The target, a CYTH domain-containing protein from Streptosporangiaceae: MIVTYTPQGGTEETWDYKQADLTSAEAELVEDATGLTIDEFEVDLMKGRVKCKRALLWLHMRKEHPNLRFSEVDFKVGDLKTEFDREEKRELRERLEKSGLSGPQLEMALKLLADDEPDEPKPVKSPKKDSGATDA

The starting nanobody: QVQLQESGGGLVQPGGSLRLSCAASGSSVFLPIMGWYRQDPGKGRELVALIFYGGNAVYAGSVKGRFTISRDNAKNTVYLEMSSLKPEDTAVYYCNAAGPGLSRGPGEFWGQGTQVTVSS

Predicted complex (target, then binder):
Amino acid sequence: MIVTYTPQGGTEETWDYKQADLTSAEAELVEDATGLTIDEFEVDLMKGRVKCKRALLWLHMRKEHPNLRFSEVDFKVGDLKTEFDREEKRELRERLEKSGLSGPQLEMALKLLADDEPDEPKPVKSPKKDSGATDA
Amino acid sequence: QVQLQESGGGLVQPGGSLRLSCAASGSSVFLPIMGWYRQDPGKGRELVALIFYGGNAVYAGSVKGRFTISRDNAKNTVYLEMSSLKPEDTAVYYCNAAGPGLSRGPGEFWGQGTQVTVSS
């Protein structure tokens, strides 16, 4: 997961988050702060849960501020963004390629996947004729 | 493990409407891609619609303007609202979901299918 933090009046930071790179102590800190298992944290982070984004930023900031408390981390929700990394995007492409899409349908689906915002779930809508959908 | 459960299929007259639902059991999963496929008698399986976690959707040309896909991310559920149904829409409809895989969890999942029959 690629994380980008753009604080107001500060320098933009970008880093790569991988669960496999967590130490046991770091994983425990996240579990204690969020009340989630590390696997539940990973899922809720991908769903864009703000508390999980806060824990992610907190863990990053502790590299330079080891005594920073979770309660001391605050940010504008729009200033922290998460994106699929190269490996994650490759896997999603492989899933689309295996889905039975071909030619122009696959290209359209890949473009729509790249433009999709997985961090912020949308409200459930009633079906309507003129949704934002495109032809495959 | 993720299991997909379809419902809402059945027999309907031409011009009628149906709503298909597919719920993913196992609430601890992230499913960035969900969708519907169908298999006509005597033909291969084809895409009907896909929907991404953020709500962007892709439709087959044959169903655009008649079918609407939507999802409820809190329930990990995908819906297909079918209207103006035609005899050529008769098929088994399969729910599909895909995750990121590798270090982030499960790969791809299929439902058992639900029959839609459009006949007078």
């Amino acid at each position: 997961m690629i994380v980008t933090y753009t604080p107001q009046g500060g320098t933009e930071e970008t880093w790569d988050y991988k669960q496999a790179d967590l130490t046991s102590a770091e994983a425990e800190l996240v579990e204690d702060a969020t009340g989630l298992t590390i696997d539940e944290f990973e899922v809720d982070l991908m769903k864009g849960r703000v508390k999980c984004k806060r824990a992610l930023l907190w863990l990053h900031m502790r590299k330079e501020h080891p005594n920073l408390r979770f309660s001391e981390v605050d940010f504008k929700v729009g200033d922290l963004k998460t994106e699929f990394d190269r490996e994650e995007k490759r896997e999603l492409r492989e899933r689309l390629e295996k889905s039975g899409l071909s030619g122009p349908q696959l290209e359209m689906a890949l473009k729509l996947l790249a433009d999709d915002e997985p961090d912020e779930p949308k409200p459930v809508k009633s079906p309507k004729k003129d949704s934002g959908a495109t032809d495959a | 493990q993720v299991q997909l459960q379809e419902s809402g299929g059945g027999l309907v007259q031409p011009g009628g409407s149906l709503r298909l639902s597919c719920a993913a059991s196992g609430s601890s999963v992230f499913l960035p891609i969900m969708g519907w496929y169908r298999q006509d008698p005597g033909k291969g399986r084809e895409l009907v619609a896909l929907i991404f976690y953020g709500g962007n959707a892709v439709y087959a040309g044959s169903v655009k303007g008649r079918f609407t896909i939507s999802r409820d991310n809190a329930k990990n559920t995908v819906y297909l609202e079918m209207s103006s149904l035609k005899p050529e829409d008769t098929a088994v409809y399969y729910c599909n979901a895909a995750g990121p895989g590798l270090s982030r969890g499960p790969g791809e999942f299929w439902g058992q299918g639900t029959q839609v029959t459009v006949s007078s």

The site is mostly helical. The target's Met46, Phe84, Leu92, Leu96, Leu112 and Leu113 offer a hydrophobic surface, accompanied by the charged Lys47, Glu91, Arg95 and Asp116. The nanobody meets it with all three CDR loops and some framework. Residues are numbered sequentially along each chain, not by an antibody scheme. All structures and binding effects here are computed, and none has been measured.

Each mutant is built on and compared with the reference, the best design so far, which at first is the starting nanobody.

The first mutant pairs F52I with G99S, and predicted affinity decreases sharply. In CDR2, Phe52 lies against the target's Leu96, Ala109, Leu112, Leu113 and Asp116. The smaller isoleucine keeps only Leu112 and Leu113, the nanobody shifts, and its Gly54 loses a backbone hydrogen bond to target Asp116. Binder position 99 makes little contact either way, so the missing ring is the likelier cause, though the effects are not separated.

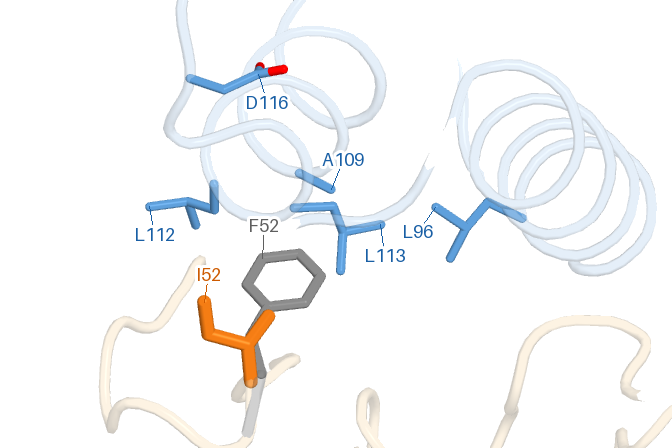
F52I near target Leu96, Leu112 and Leu113, with the old side chain gray, the new one orange and target residues blue. These views use one predicted model apiece and draw its polar contacts as dashes; a bond that most other predictions lack is treated as absent in the text.

F52Y with G99N brings a large predicted loss. The nanobody can no longer be placed reliably, leaving no new contacts to read. Tyrosine's hydroxyl may suit the leucine-rich patch poorly, or CDR3 may need glycine's flexibility at 99.

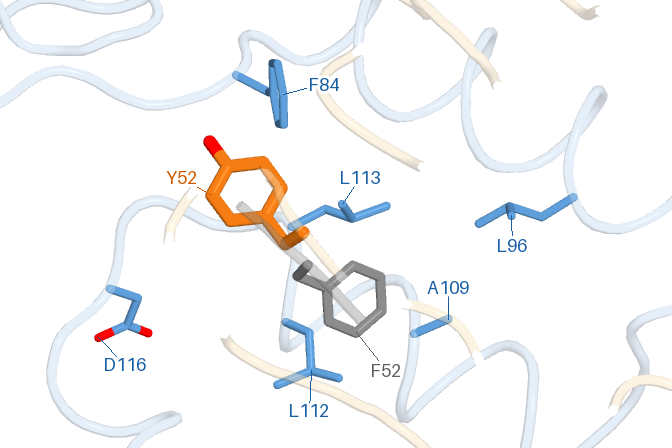
F52Y with target Phe84, Leu96, Leu112 and Leu113.

With G55A and G101R, predicted binding is greatly reduced. In the reference, Gly55 grazes target Asp116, and the backbone of Gly101 hydrogen-bonds to target Glu91. The mutant has no dependable binding geometry. Glycine permits tight turns and close approaches, which either new side chain could obstruct.

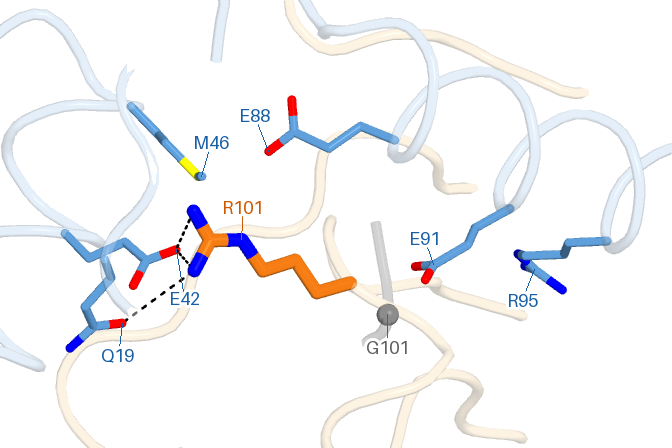
G101R with target Glu88, Glu91 and Arg95.

Combining F30L and A98P is expected to hurt badly. Phe30 in CDR1 normally rests on target Met46 and Phe84, and Ala98 in CDR3 on target Arg95. The mutant's placement is uncertain, but leucine offers less surface than a phenyl ring, and proline could distort the base of CDR3.

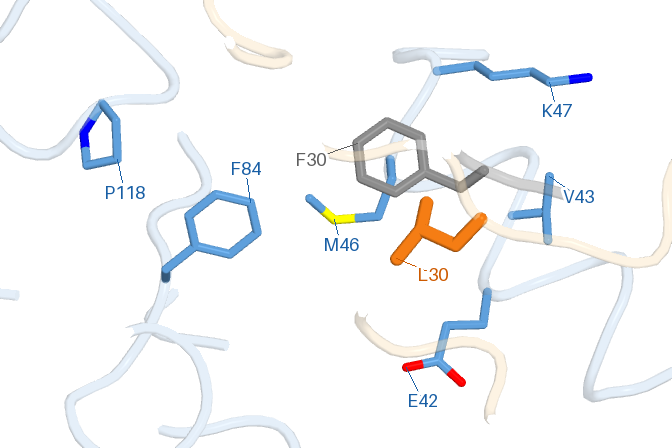
F30L with target Met46, Lys47 and Phe84.

V58R alone causes a steep decrease in predicted affinity. The binder's Val58 sits against target Ala109, a compact nonpolar contact. With arginine no convincing complex emerges, suggesting that a long, charged side chain is hard to accommodate here.

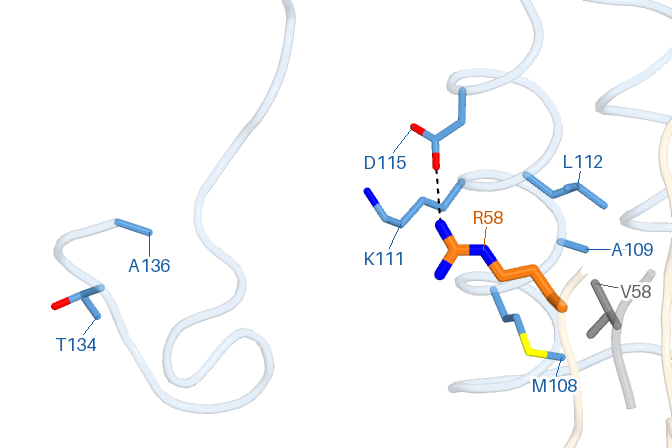
V58R with target Met108, Ala109 and Leu112.

S103H leaves predicted binding essentially unchanged. Ser103 in CDR3 only brushes target Gln19, and histidine finds no lasting partner, so this position appears peripheral. The starting nanobody remains the reference.

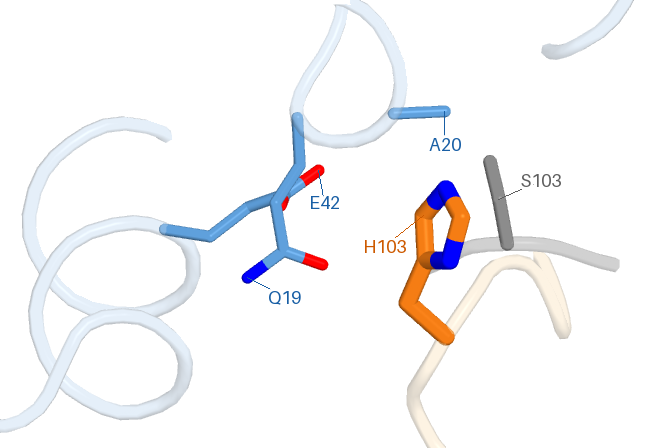
S103H with target Gln19, Ala20 and Glu42.

With P100L, predicted affinity increases. Pro100 in CDR3 contacts target Met46, while leucine also reaches Phe84, Glu88, Glu91 and Leu92. The longer side chain probably fills this space better, covering hydrophobic residues and the carbon stems of the glutamates. Over in CDR2, Asn56 gains packing and a backbone hydrogen bond with target Asp116. This mutant becomes the reference.

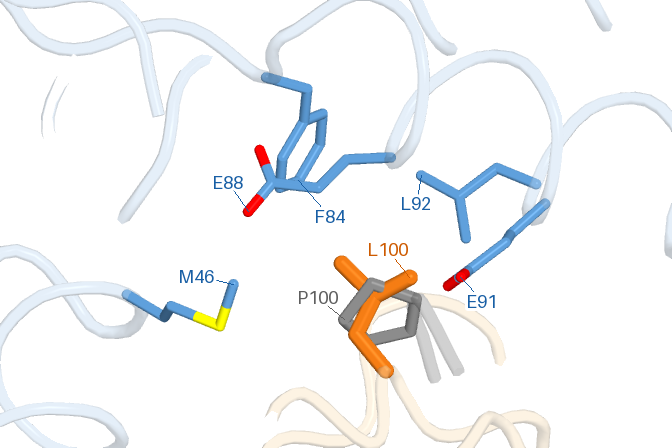
P100L with target Met46, Phe84, Glu88, Glu91 and Leu92.

S28G gives a predicted loss. Neither serine nor glycine at this CDR1 position does more than skim target Val43, so local contacts don't explain it. Elsewhere, the binder's Tyr37, Asn56 and Leu100 lose packing against target Ser99, Asp116 and Glu91, respectively, perhaps an indirect effect of a looser loop.

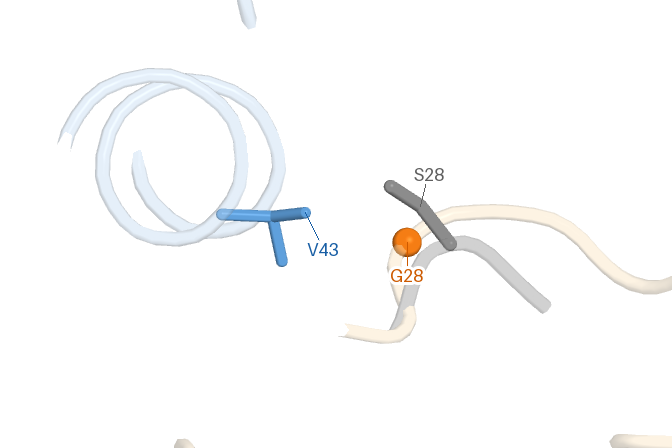
S28G with target Val43.

Y53A and N56K together reduce predicted binding severely. In the reference, Tyr53 leans on target Lys47, Asn56 hydrogen-bonds to the backbone of target Leu112, and both use their own backbones to bond with target Asp116. Alanine hardly reaches the target, and lysine retains only packing against Leu112. The nanobody moves and its Gly55 also lets go of Asp116, so the loss plausibly reflects a dismantled CDR2 hydrogen-bond network.

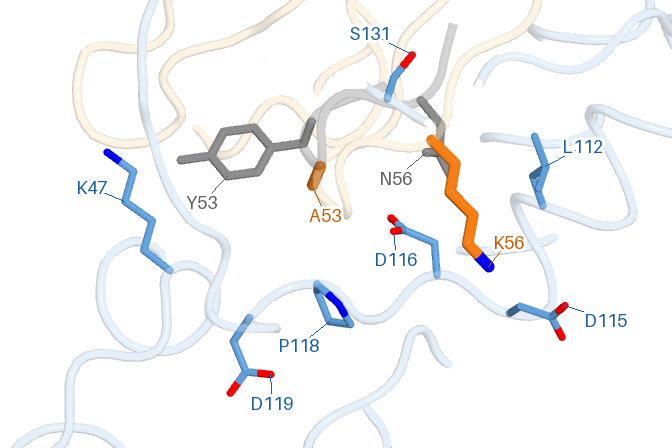
Y53A and N56K with target Lys47, Leu112 and Asp116.

For L50K plus Y59K, the predicted loss is large. The binder's Leu50 lies loosely beside target Leu96, Ser99 and Leu101, and its Tyr59 beside target Gln105. The new Lys50 does contact Leu101, while Lys59 has no stable partner. The nanobody shifts and CDR2 sheds three hydrogen bonds. Placing a charge near leucines may be the trouble, but either mutation could contribute.

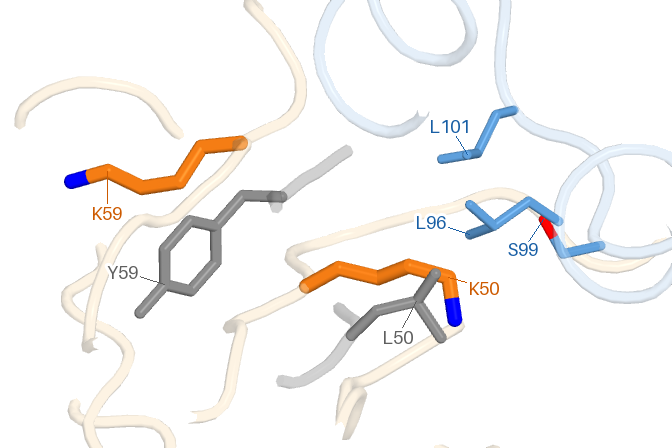
L50K and Y59K with target Leu96, Ser99 and Leu101.

Y53K by itself is expected to hurt greatly. Lysine still lies against target Lys47 and also touches Pro118, but the binder moves, and the backbones of its residues 53, 55 and 56 all lose their bonds to target Asp116. Like charges may repel. Since the alanine-containing mutant also fared poorly, a broader inference is that the tyrosine ring helps seat CDR2.

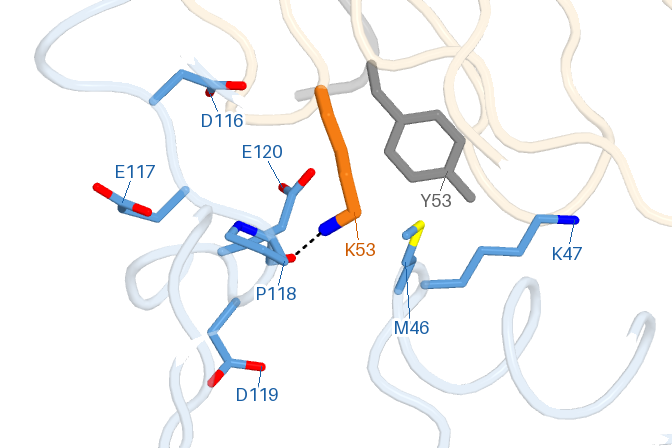
Y53K with target Lys47, Asp116 and Pro118.

P32A with the reversion L100P leaves predicted affinity about the same. Alanine at binder position 32 touches target Leu92 just as proline does. The restored Pro100 now reaches target Met46, Phe84, Glu88 and Leu92, missing only Glu91, so leucine's advantage may depend on the surrounding sequence. The reference keeps Pro32 and Leu100.

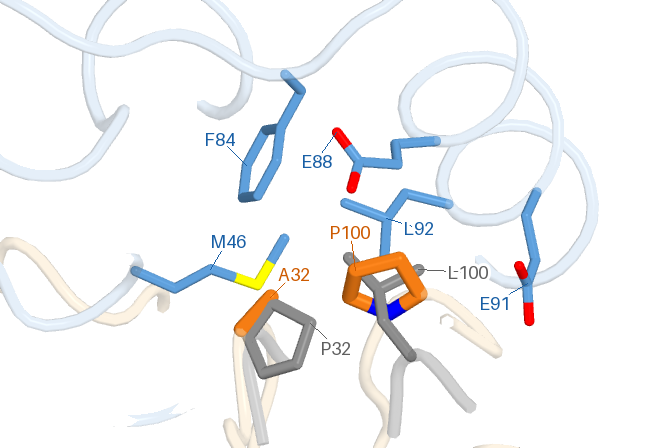
P32A and L100P with target Met46, Phe84 and Leu92.

Predicted affinity falls steeply with L100D. The binder's leucine sits among target Met46, Phe84, Leu92, Glu88 and Glu91, whereas the aspartate mutant cannot be positioned with confidence. Unlike leucine or proline, aspartate would bury a negative charge beside two acids, a likely reason for the loss.

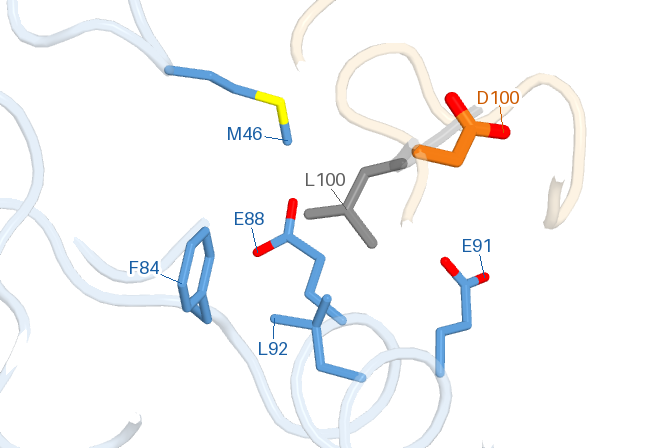
L100D laid onto the reference's pose, with target Phe84, Glu88 and Glu91.

Pairing F30L with F52I greatly reduces predicted binding. In the reference, Phe30 covers target Met46, Lys47 and Phe84, and Phe52 covers the patch around target Leu112. No trustworthy arrangement survives their replacement. Hydrophobicity alone may not substitute for a broad, flat ring, although neither mutation is tested singly.

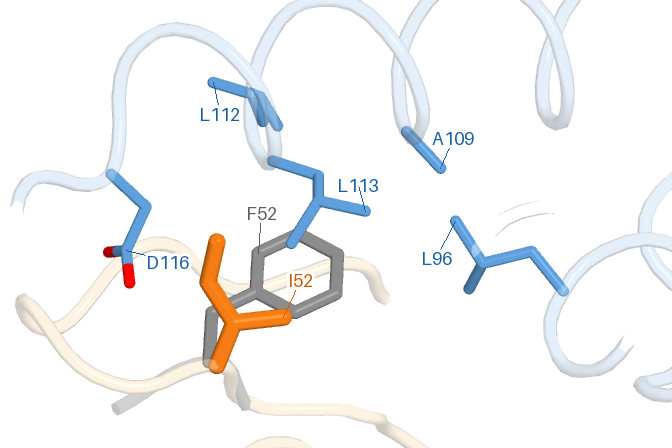
F52I laid onto the reference's pose, with target Leu96, Leu112 and Leu113.

V29F with F52Y produces a large predicted loss. Binder position 29 stays at the fringe of target Val43 despite its added bulk. Tyr52 keeps target Leu112 and picks up Phe84, but leaves Leu96, Leu113 and Asp116. In the shifted complex, the binder's Tyr37 and Tyr53 lose hydrogen bonds. This suggests that position 52 needs phenylalanine's particular fit, though V29F may share the blame.

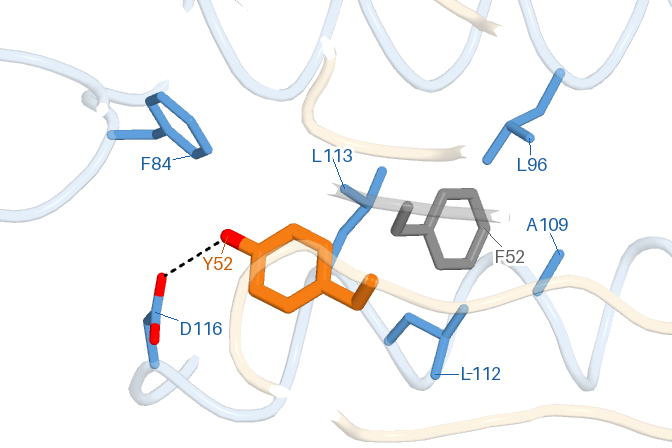
F52Y with target Phe84, Leu96, Leu112 and Asp116.

With S28N and E108D, predicted binding is improved. Asn28 in CDR1 settles against target Val43, which serine scarcely reaches. In CDR3, Asp108 forms a salt bridge with target Arg95, where glutamate makes only glancing contact, perhaps because the shorter acid positions its charge better. The binder's Tyr37 gives up a hydrogen bond to the backbone of target Ser99. Either mutation or both could supply the gain, and both are kept.

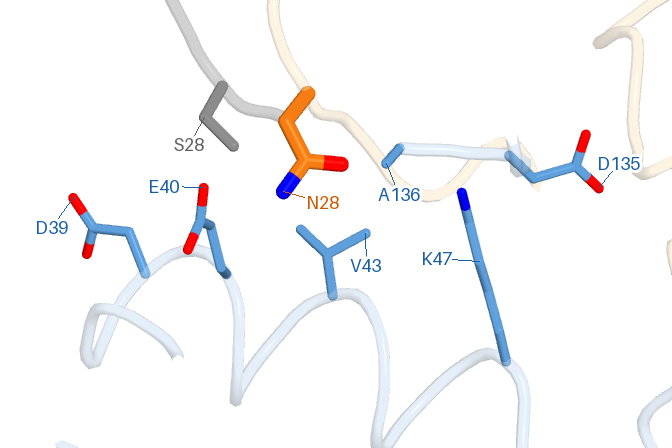
S28N with target Glu40, Val43 and Lys47.

The best design overall carries S28N, P100L and E108D, with a confidently modelled interface and a large predicted gain over the start.

Its sequence: QVQLQESGGGLVQPGGSLRLSCAASGSNVFLPIMGWYRQDPGKGRELVALIFYGGNAVYAGSVKGRFTISRDNAKNTVYLEMSSLKPEDTAVYYCNAAGLGLSRGPGDFWGQGTQVTVSS

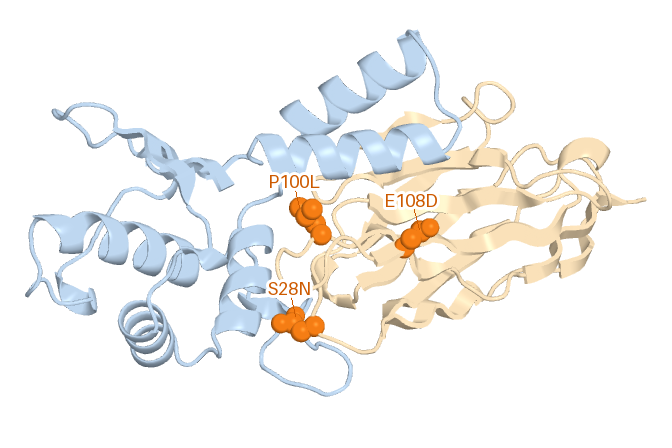
The final complex, with the target pale blue, the binder pale orange and side chains that differ from the start as orange spheres.

For this target, the predictions favor a binder with an aromatic, hydrophobic core: Phe30 against the target's Met46 and Phe84, Phe52 against its Leu96, Leu112 and Leu113, and a nonpolar residue at 100, such as leucine, beside its Phe84. Around that core, they favor Tyr53, Gly54, Gly55 and Asn56 in CDR2, whose backbones hold target Asp116, and a compact Val58 against target Ala109. Asn28 on target Val43 and Asp108 opposite target Arg95 are favored as a pair.

The clearest things to avoid in the binder are lysine at 53, arginine at 58, aspartate at 100 and, less severely, glycine at 28. Every mutant that replaces Phe30 or Phe52 is also predicted to bind far more weakly, though each carries a second mutation. Charge looks most useful where an opposite charge awaits it, and costly where it displaces close packing.